# Changing a minibinder against a PpiC domain-containing protein

The target is a PpiC domain-containing protein from Nitrospinota.

Target sequence: MVGFSHQIQVRHIVVDKPEVAELLKSTINEVKNAAGRVKMLMRLAEKYSLCPSKEDGGNLGWIVLAEDDPRKKAPDPVLENRELEDLIRDAVKKMLINRGELYGPVKTGQGHHLIIISNEFGAERSTEFTGSAL

Starting binder: LKKLIDLFISILADLYHDVPDPRVERFLRRARKKAKKKARSPKDVIKMHIKARKEQRKLVDKIRAEERLLNGN

Every structure and outcome below is a computed prediction, with nothing measured in a laboratory.

1. Q: What does Leu7→His/Leu15→Asp, in the binder's first helix, do to the starting design? A: It is predicted to be damaging, so the start remains the working design. Leu7 lies against target Val20, Leu23 and Tyr48, and Leu15 against target Thr27 and Met40. The candidate cannot be placed reliably on the target, so its contacts are unknown. Polar side chains probably suit this largely nonpolar surface poorly, though either change could be responsible.

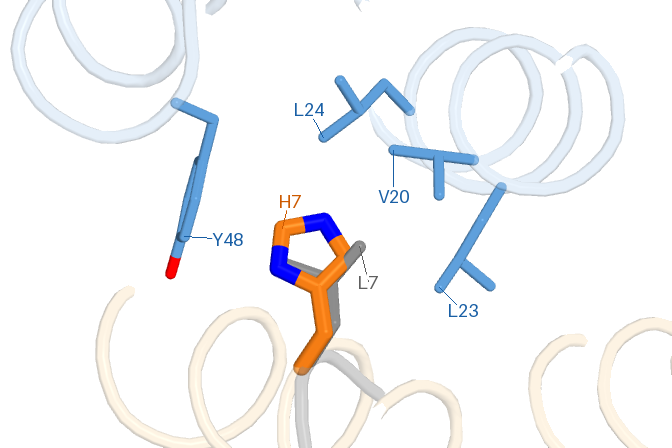
Leu7→His laid onto the earlier pose near target Val20, Leu23 and Tyr48, with the old side chain gray, the new one orange and target residues blue. Throughout, dashed lines are the polar contacts of just the one model drawn; the text follows the consensus of the predictions, so the two can differ.

2. Q: How does the binder fare with Asp14→Trp/His49→Val? A: The modelled interface deteriorates, and neither change is kept. Asp14 forms a salt bridge with target Lys47 and hydrogen bonds with target Arg43 and Tyr48. His49, in the third helix, touches target Leu23 and hydrogen-bonds to Thr27. No dependable pose emerges for the candidate, but tryptophan has no charge and valine's side chain cannot hydrogen-bond, so lost polar contacts may contribute.

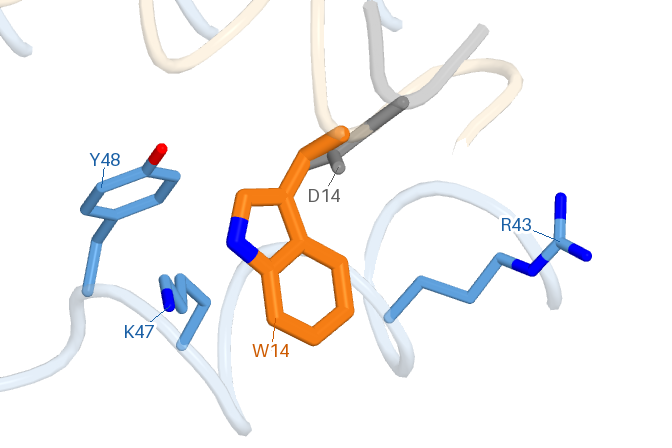
Asp14→Trp beside target Arg43, Lys47 and Tyr48.

3. Q: What happens with Leu7→Phe alone? A: This candidate is a poorer predicted binder, so Leu7 stays. Its placement is too uncertain to say what becomes of the contacts with target Val20, Leu23 and Tyr48. Phenylalanine is nonpolar like leucine, which suggests that shape matters too: a rigid ring may not fit where a branched side chain does.

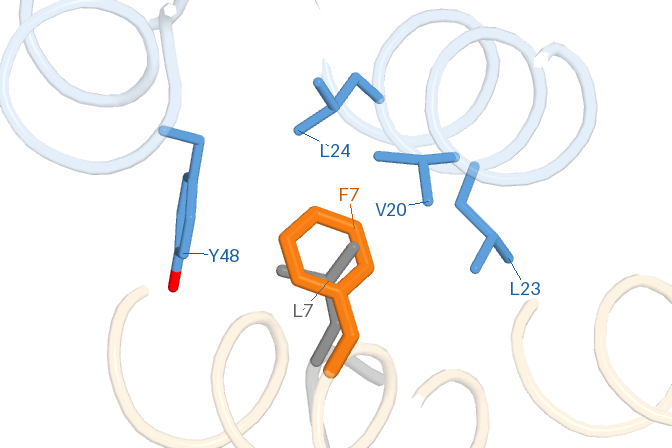
Leu7→Phe among target Val20, Leu23, Leu24 and Tyr48.

4. Q: What follows from Phe8→Ser/Ile50→Lys, in the first and third helices? A: The modelled interface improves greatly, and this becomes the working design. Phe8 only grazes target Leu23, whereas Ser8 sits against it. Ile50 rests on target Ser26, which Lys50 hardly reaches. Elsewhere, binder Leu15 gains a backbone hydrogen bond with target Arg43 and binder Lys54 meets target Glu30, while the losses include the hydrogen bond from binder Ser10 to target Tyr48. Removing a bulky ring may let the helices settle better, but the two changes cannot be credited separately.

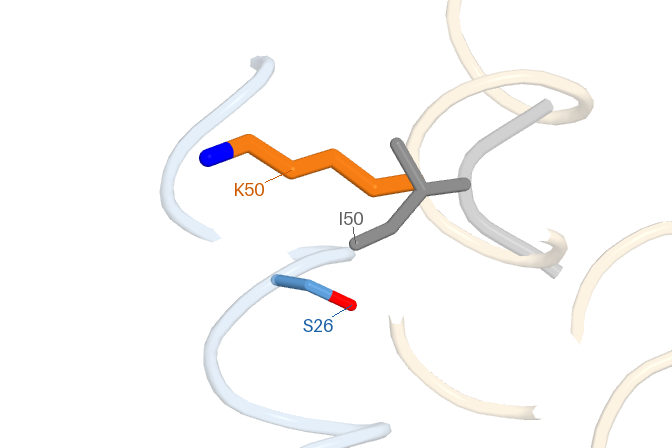
Ile50→Lys next to target Ser26.

5. Q: How does Arg53→Leu, in the third helix, affect the interface? A: It is predicted to boost binding greatly and is carried forward. Arg53 touches target Glu30 and forms a salt bridge with it. Leu53 gives up that charge pair but lies across target Ser26, Thr27 and Glu30. Binder His17 also gains a hydrogen bond to target Arg43, as binder Leu15 loses its own. The long arginine may fit awkwardly against the target helix, at a cost that its salt bridge does not repay.

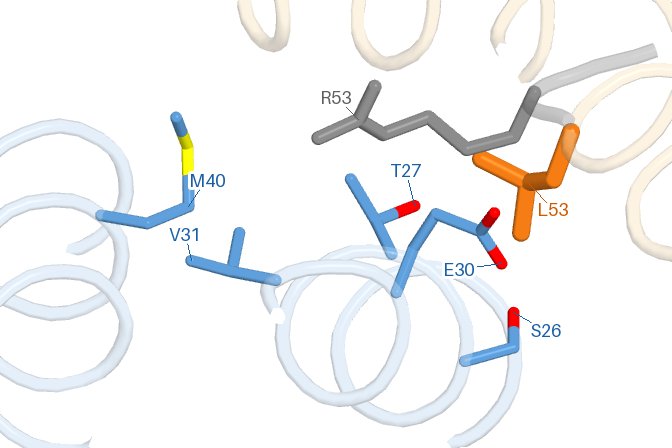
Arg53→Leu with target Ser26, Thr27, Glu30, Val31 and Met40.

6. Q: What comes of Ile11→Val/Asp14→Glu in the first helix? A: The pair is predicted to be tolerated, with no clear gain, and is not adopted. The smaller Val11 keeps target Leu24, Thr27 and Tyr48 but loses Leu23. Glu14 forms salt bridges with target Arg43 as well as Lys47, while giving up aspartate's hydrogen bond to target Tyr48. These gains and losses may roughly cancel.

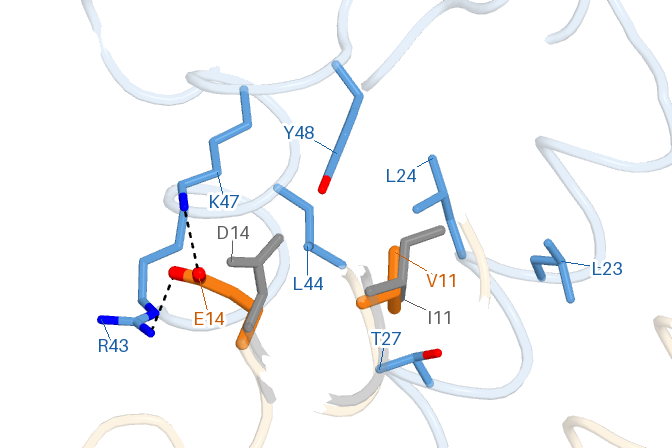
Ile11→Val/Asp14→Glu facing target Leu23, Leu24, Thr27, Arg43, Lys47 and Tyr48.

7. Q: How does the same helix respond to Leu7→Pro/Leu15→Pro? A: The result is a far poorer predicted binder, and both leucines stay. In the working design, Leu7 covers target Val20 and Tyr48, and Leu15 covers target Thr27, Glu30 and Met40. The candidate has no trustworthy bound arrangement. Proline lacks the backbone amide hydrogen that a helix relies on, so these changes probably distort the helix as well as removing the leucines' packing.

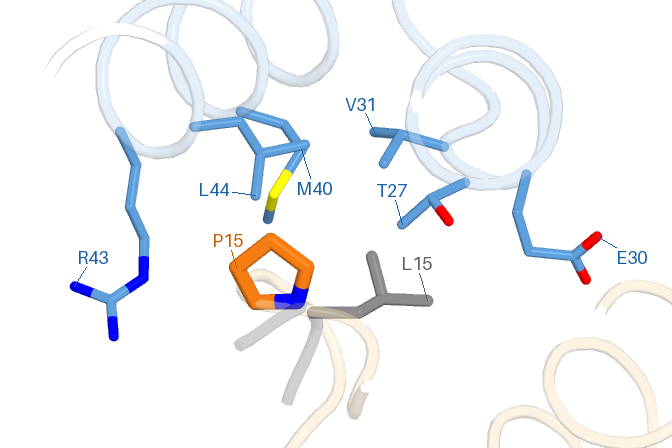
Leu15→Pro laid onto the earlier pose near target Thr27, Glu30, Met40 and Arg43.

8. Q: What is the effect of Asp14→Thr/Pro20→Lys? A: It is predicted to be advantageous, and both changes enter the working design. Thr14 replaces aspartate's salt bridge to target Lys47 with a hydrogen bond and nestles against target Arg43 and Leu44. Binder Lys50 also gains a salt bridge with target Glu22. Position 20, in a binder loop, makes no lasting target contact before or after. Threonine's hydroxyl and methyl groups may suit this partly charged, partly nonpolar patch, though an indirect effect of the loop change is also possible.

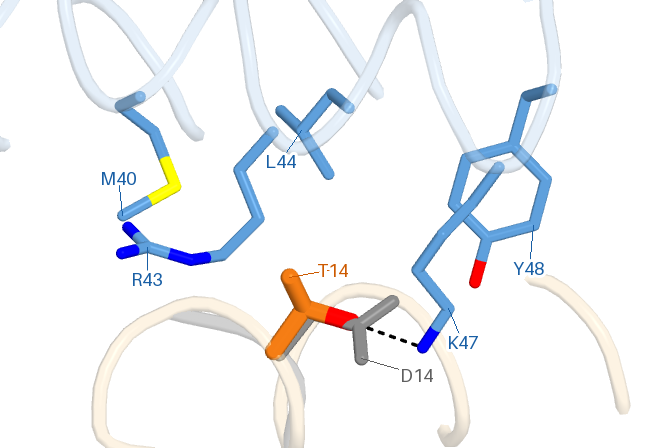
Asp14→Thr beside target Arg43, Leu44, Lys47 and Tyr48.

9. Q: Where does His17→Tyr/Leu53→Glu leave the binder? A: Predicted binding is about the same, and the working design stands. In the loop, Tyr17 keeps histidine's contact with target Arg43 and adds a hydrogen bond. Glu53 hydrogen-bonds to target Ser26 and Thr27, which leucine only leans on, but brings a negative charge close to target Glu30. The new bonds may offset that repulsion and the loss of the salt bridge from binder Lys50 to target Glu22.

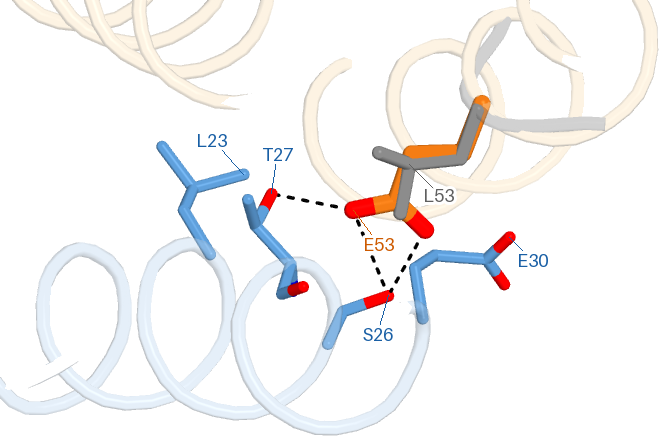
Leu53→Glu near target Leu23, Ser26, Thr27 and Glu30.

10. Q: How does a candidate with His17→Asp/His49→Val compare? A: The pair is predicted to diminish binding and is dropped. Asp17 turns a simple contact with target Arg43 into a salt bridge. Val49 still touches target Leu23 but lacks histidine's hydrogen bonds to that residue's backbone and to target Thr27. Binder Leu4 and Ser8 also lose touch with target Leu23. Looser contact around that residue plausibly outweighs the new charge pair, although neither change is tested alone.

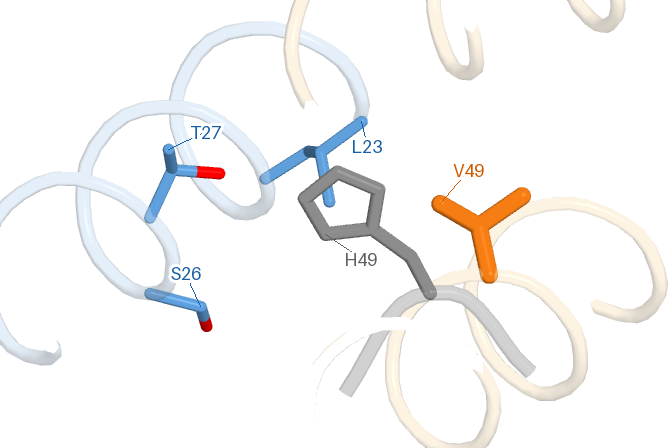
His49→Val opposite target Leu23, Ser26 and Thr27.

11. Q: What does Thr14→Glu/Ile46→Arg bring? A: The modelled interface is essentially as good as before, and the candidate is set aside. Glu14 forms salt bridges with target Arg43 and Lys47 in place of threonine's uncharged contacts. In the third helix, Ile46 touches target Glu19 and Glu22, whereas Arg46 leaves Glu19 and pairs with Glu22. Binder Lys50 loses its own bridge to that glutamate, so the arginine may merely take over an existing role.

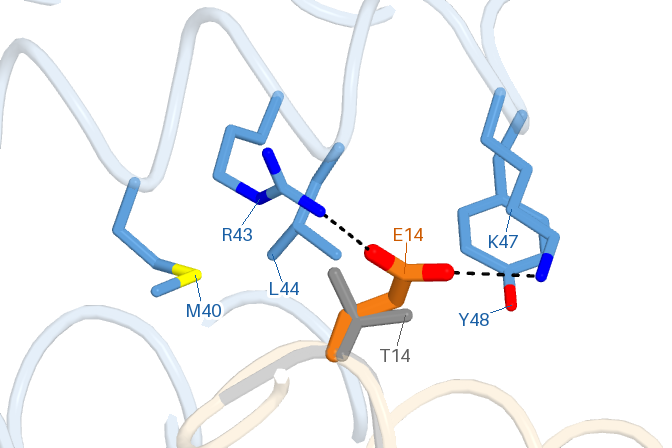
Thr14→Glu with target Met40, Arg43, Leu44 and Lys47.

12. Q: What about Ile46→Val/Lys58→Pro, both in the third helix? A: These changes are predicted to be tolerated, but they are not kept. Val46 reaches target Glu19 and Glu22 just as isoleucine does, although binder Leu4 slips off Glu19. Neither lysine nor proline at position 58 engages the target consistently. Proline usually disturbs a helix, and it may be accepted here because it lies just beyond the contacting stretch.

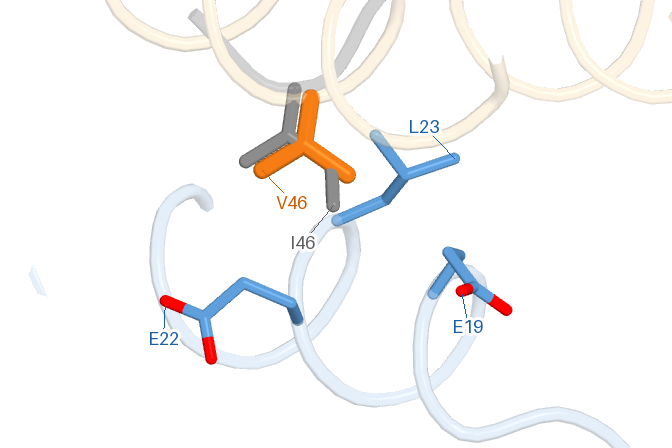
Ile46→Val beside target Glu19, Glu22 and Leu23.

13. Q: How does His17→Asp/His49→Trp turn out? A: The modelled interface deteriorates sharply, so both histidines stay. Asp17 again pairs with target Arg43. Trp49 spreads over target Leu23, Ser26 and Thr27 without histidine's hydrogen bonds, while binder Leu4 loses target Leu23 and binder Leu15 loses target Met40. This candidate differs from candidate 10 only at position 49, so tryptophan appears more harmful there than valine, perhaps because its bulk displaces neighbouring contacts.

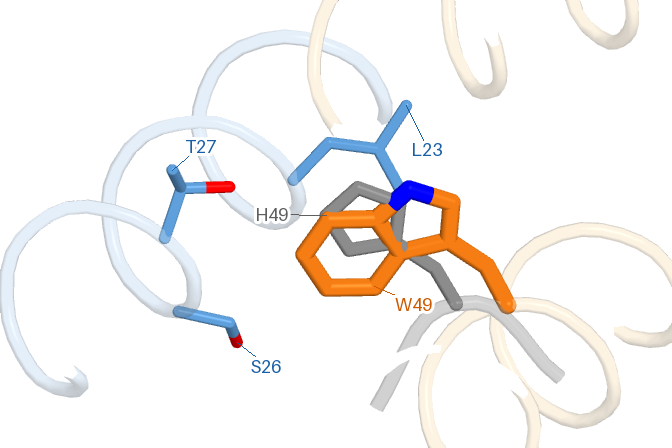
His49→Trp opposite target Leu23, Ser26 and Thr27.

14. Q: What results from the adjacent changes Leu53→His/Lys54→Ser? A: They are predicted to be severely damaging and are discarded. His53 keeps leucine's contacts with target Thr27 and Glu30 but loses Ser26. Position 54 has no persistent target contact in either form. Farther away, binder Thr14 no longer rests on target Arg43 and Leu44, and binder Leu15 leaves target Glu30. The ring may shift the binder, or serine may weaken its helix; the contacts do not settle which.

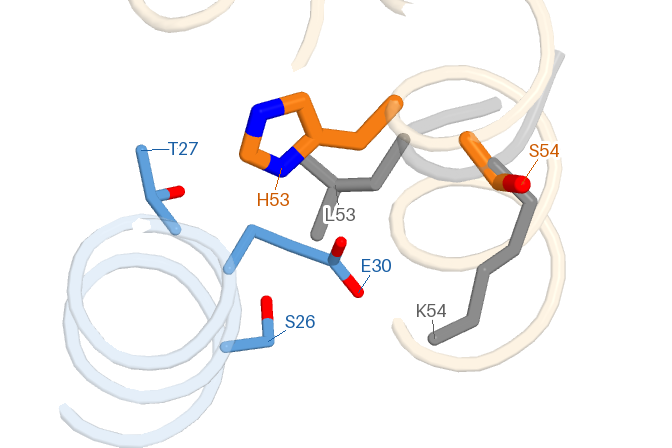
Leu53→His/Lys54→Ser near target Ser26, Thr27 and Glu30.

15. Q: How does the binder take Thr14→Gln/Leu53→Ser? A: It is a comparable predicted binder, and the working design is unchanged. Gln14 stays on threonine's patch, hydrogen-bonding to target Arg43 and touching Leu44 and Lys47. Ser53 retains only target Glu30 among leucine's partners, and binder Leu15 and Lys50 lose target Met40 and Glu22, respectively. The contacts do not explain why this costs so little, but leucine seems replaceable at position 53, at least alongside Gln14.

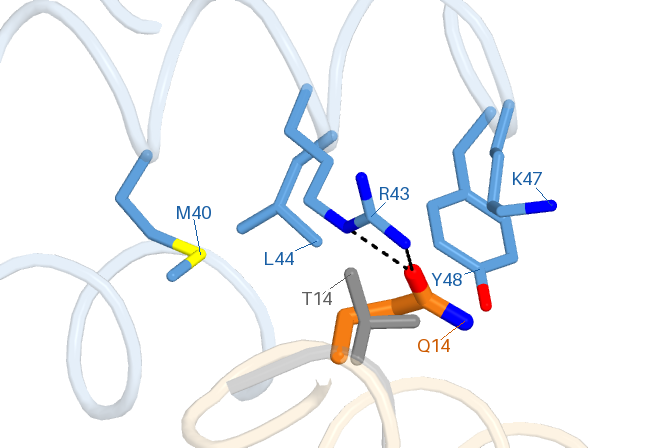
Thr14→Gln facing target Arg43, Leu44, Lys47 and Tyr48.

16. Q: What is the outcome of Ser10→Pro/Arg57→Lys? A: The pair is predicted to diminish binding and is not retained. Ser10 hydrogen-bonds to target Tyr48, which Pro10 only brushes. Arg57 forms a salt bridge with target Glu30 and a hydrogen bond to its backbone. Lys57 loses both yet remains near the like charge of target Lys32. The lost bonds, strain from proline in the first helix, or both could account for the decline.

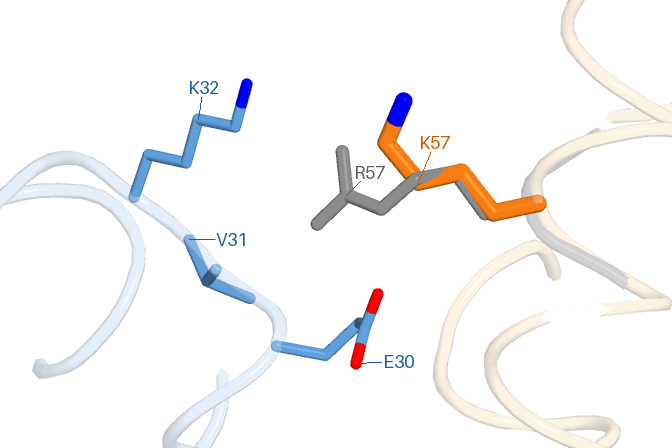
Arg57→Lys beside target Glu30, Val31 and Lys32.

The best design overall is candidate 8, which carries Phe8→Ser/Asp14→Thr/Pro20→Lys/Ile50→Lys/Arg53→Leu. It is a far better predicted binder than the start, and its interface is modelled with confidence.

Final sequence: LKKLIDLSISILATLYHDVKDPRVERFLRRARKKAKKKARSPKDVIKMHKKALKEQRKLVDKIRAEERLLNGN

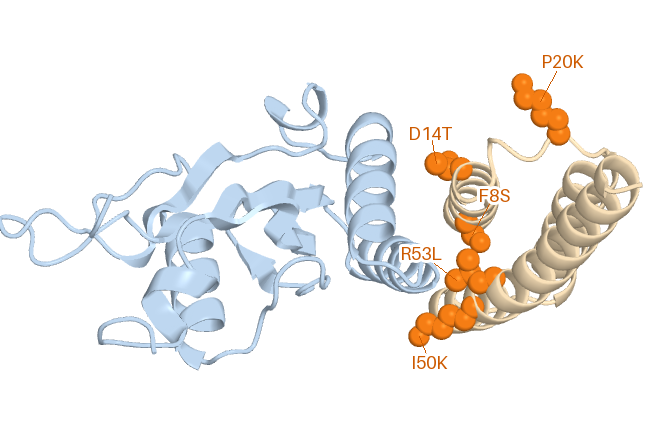
The final complex, with the target pale blue, the binder pale orange and the side chains that differ from the start as orange spheres.

What does this target want from a binder? The predictions favor an unbroken first helix with aliphatic side chains at positions 4, 7, 11 and 15, covering the surface around target Val20, Leu23, Leu24, Thr27, Met40 and Tyr48. In the third helix they favor His49, hydrogen-bonded to target Leu23 and Thr27. Binder Ser10 and Arg57 add polar contacts with target Tyr48 and Glu30, and binder Ser8 and Lys50 are favored as a pair.

At binder position 53, leucine is strongly preferred to arginine, while glutamate and serine are tolerated in paired changes. Position 14 suits a polar side chain such as threonine, glutamate or glutamine facing target Arg43 and Lys47, and position 46 accepts isoleucine, valine or arginine near target Glu22.

The predictions argue against phenylalanine at binder position 7. On the evidence of paired changes, they also disfavor proline in the first helix, polar replacements for Leu7 and Leu15, tryptophan at 14, valine or tryptophan at 49, and His53 with Ser54. An extra salt bridge is no guarantee of better predicted binding, so each is best weighed against the contacts it displaces.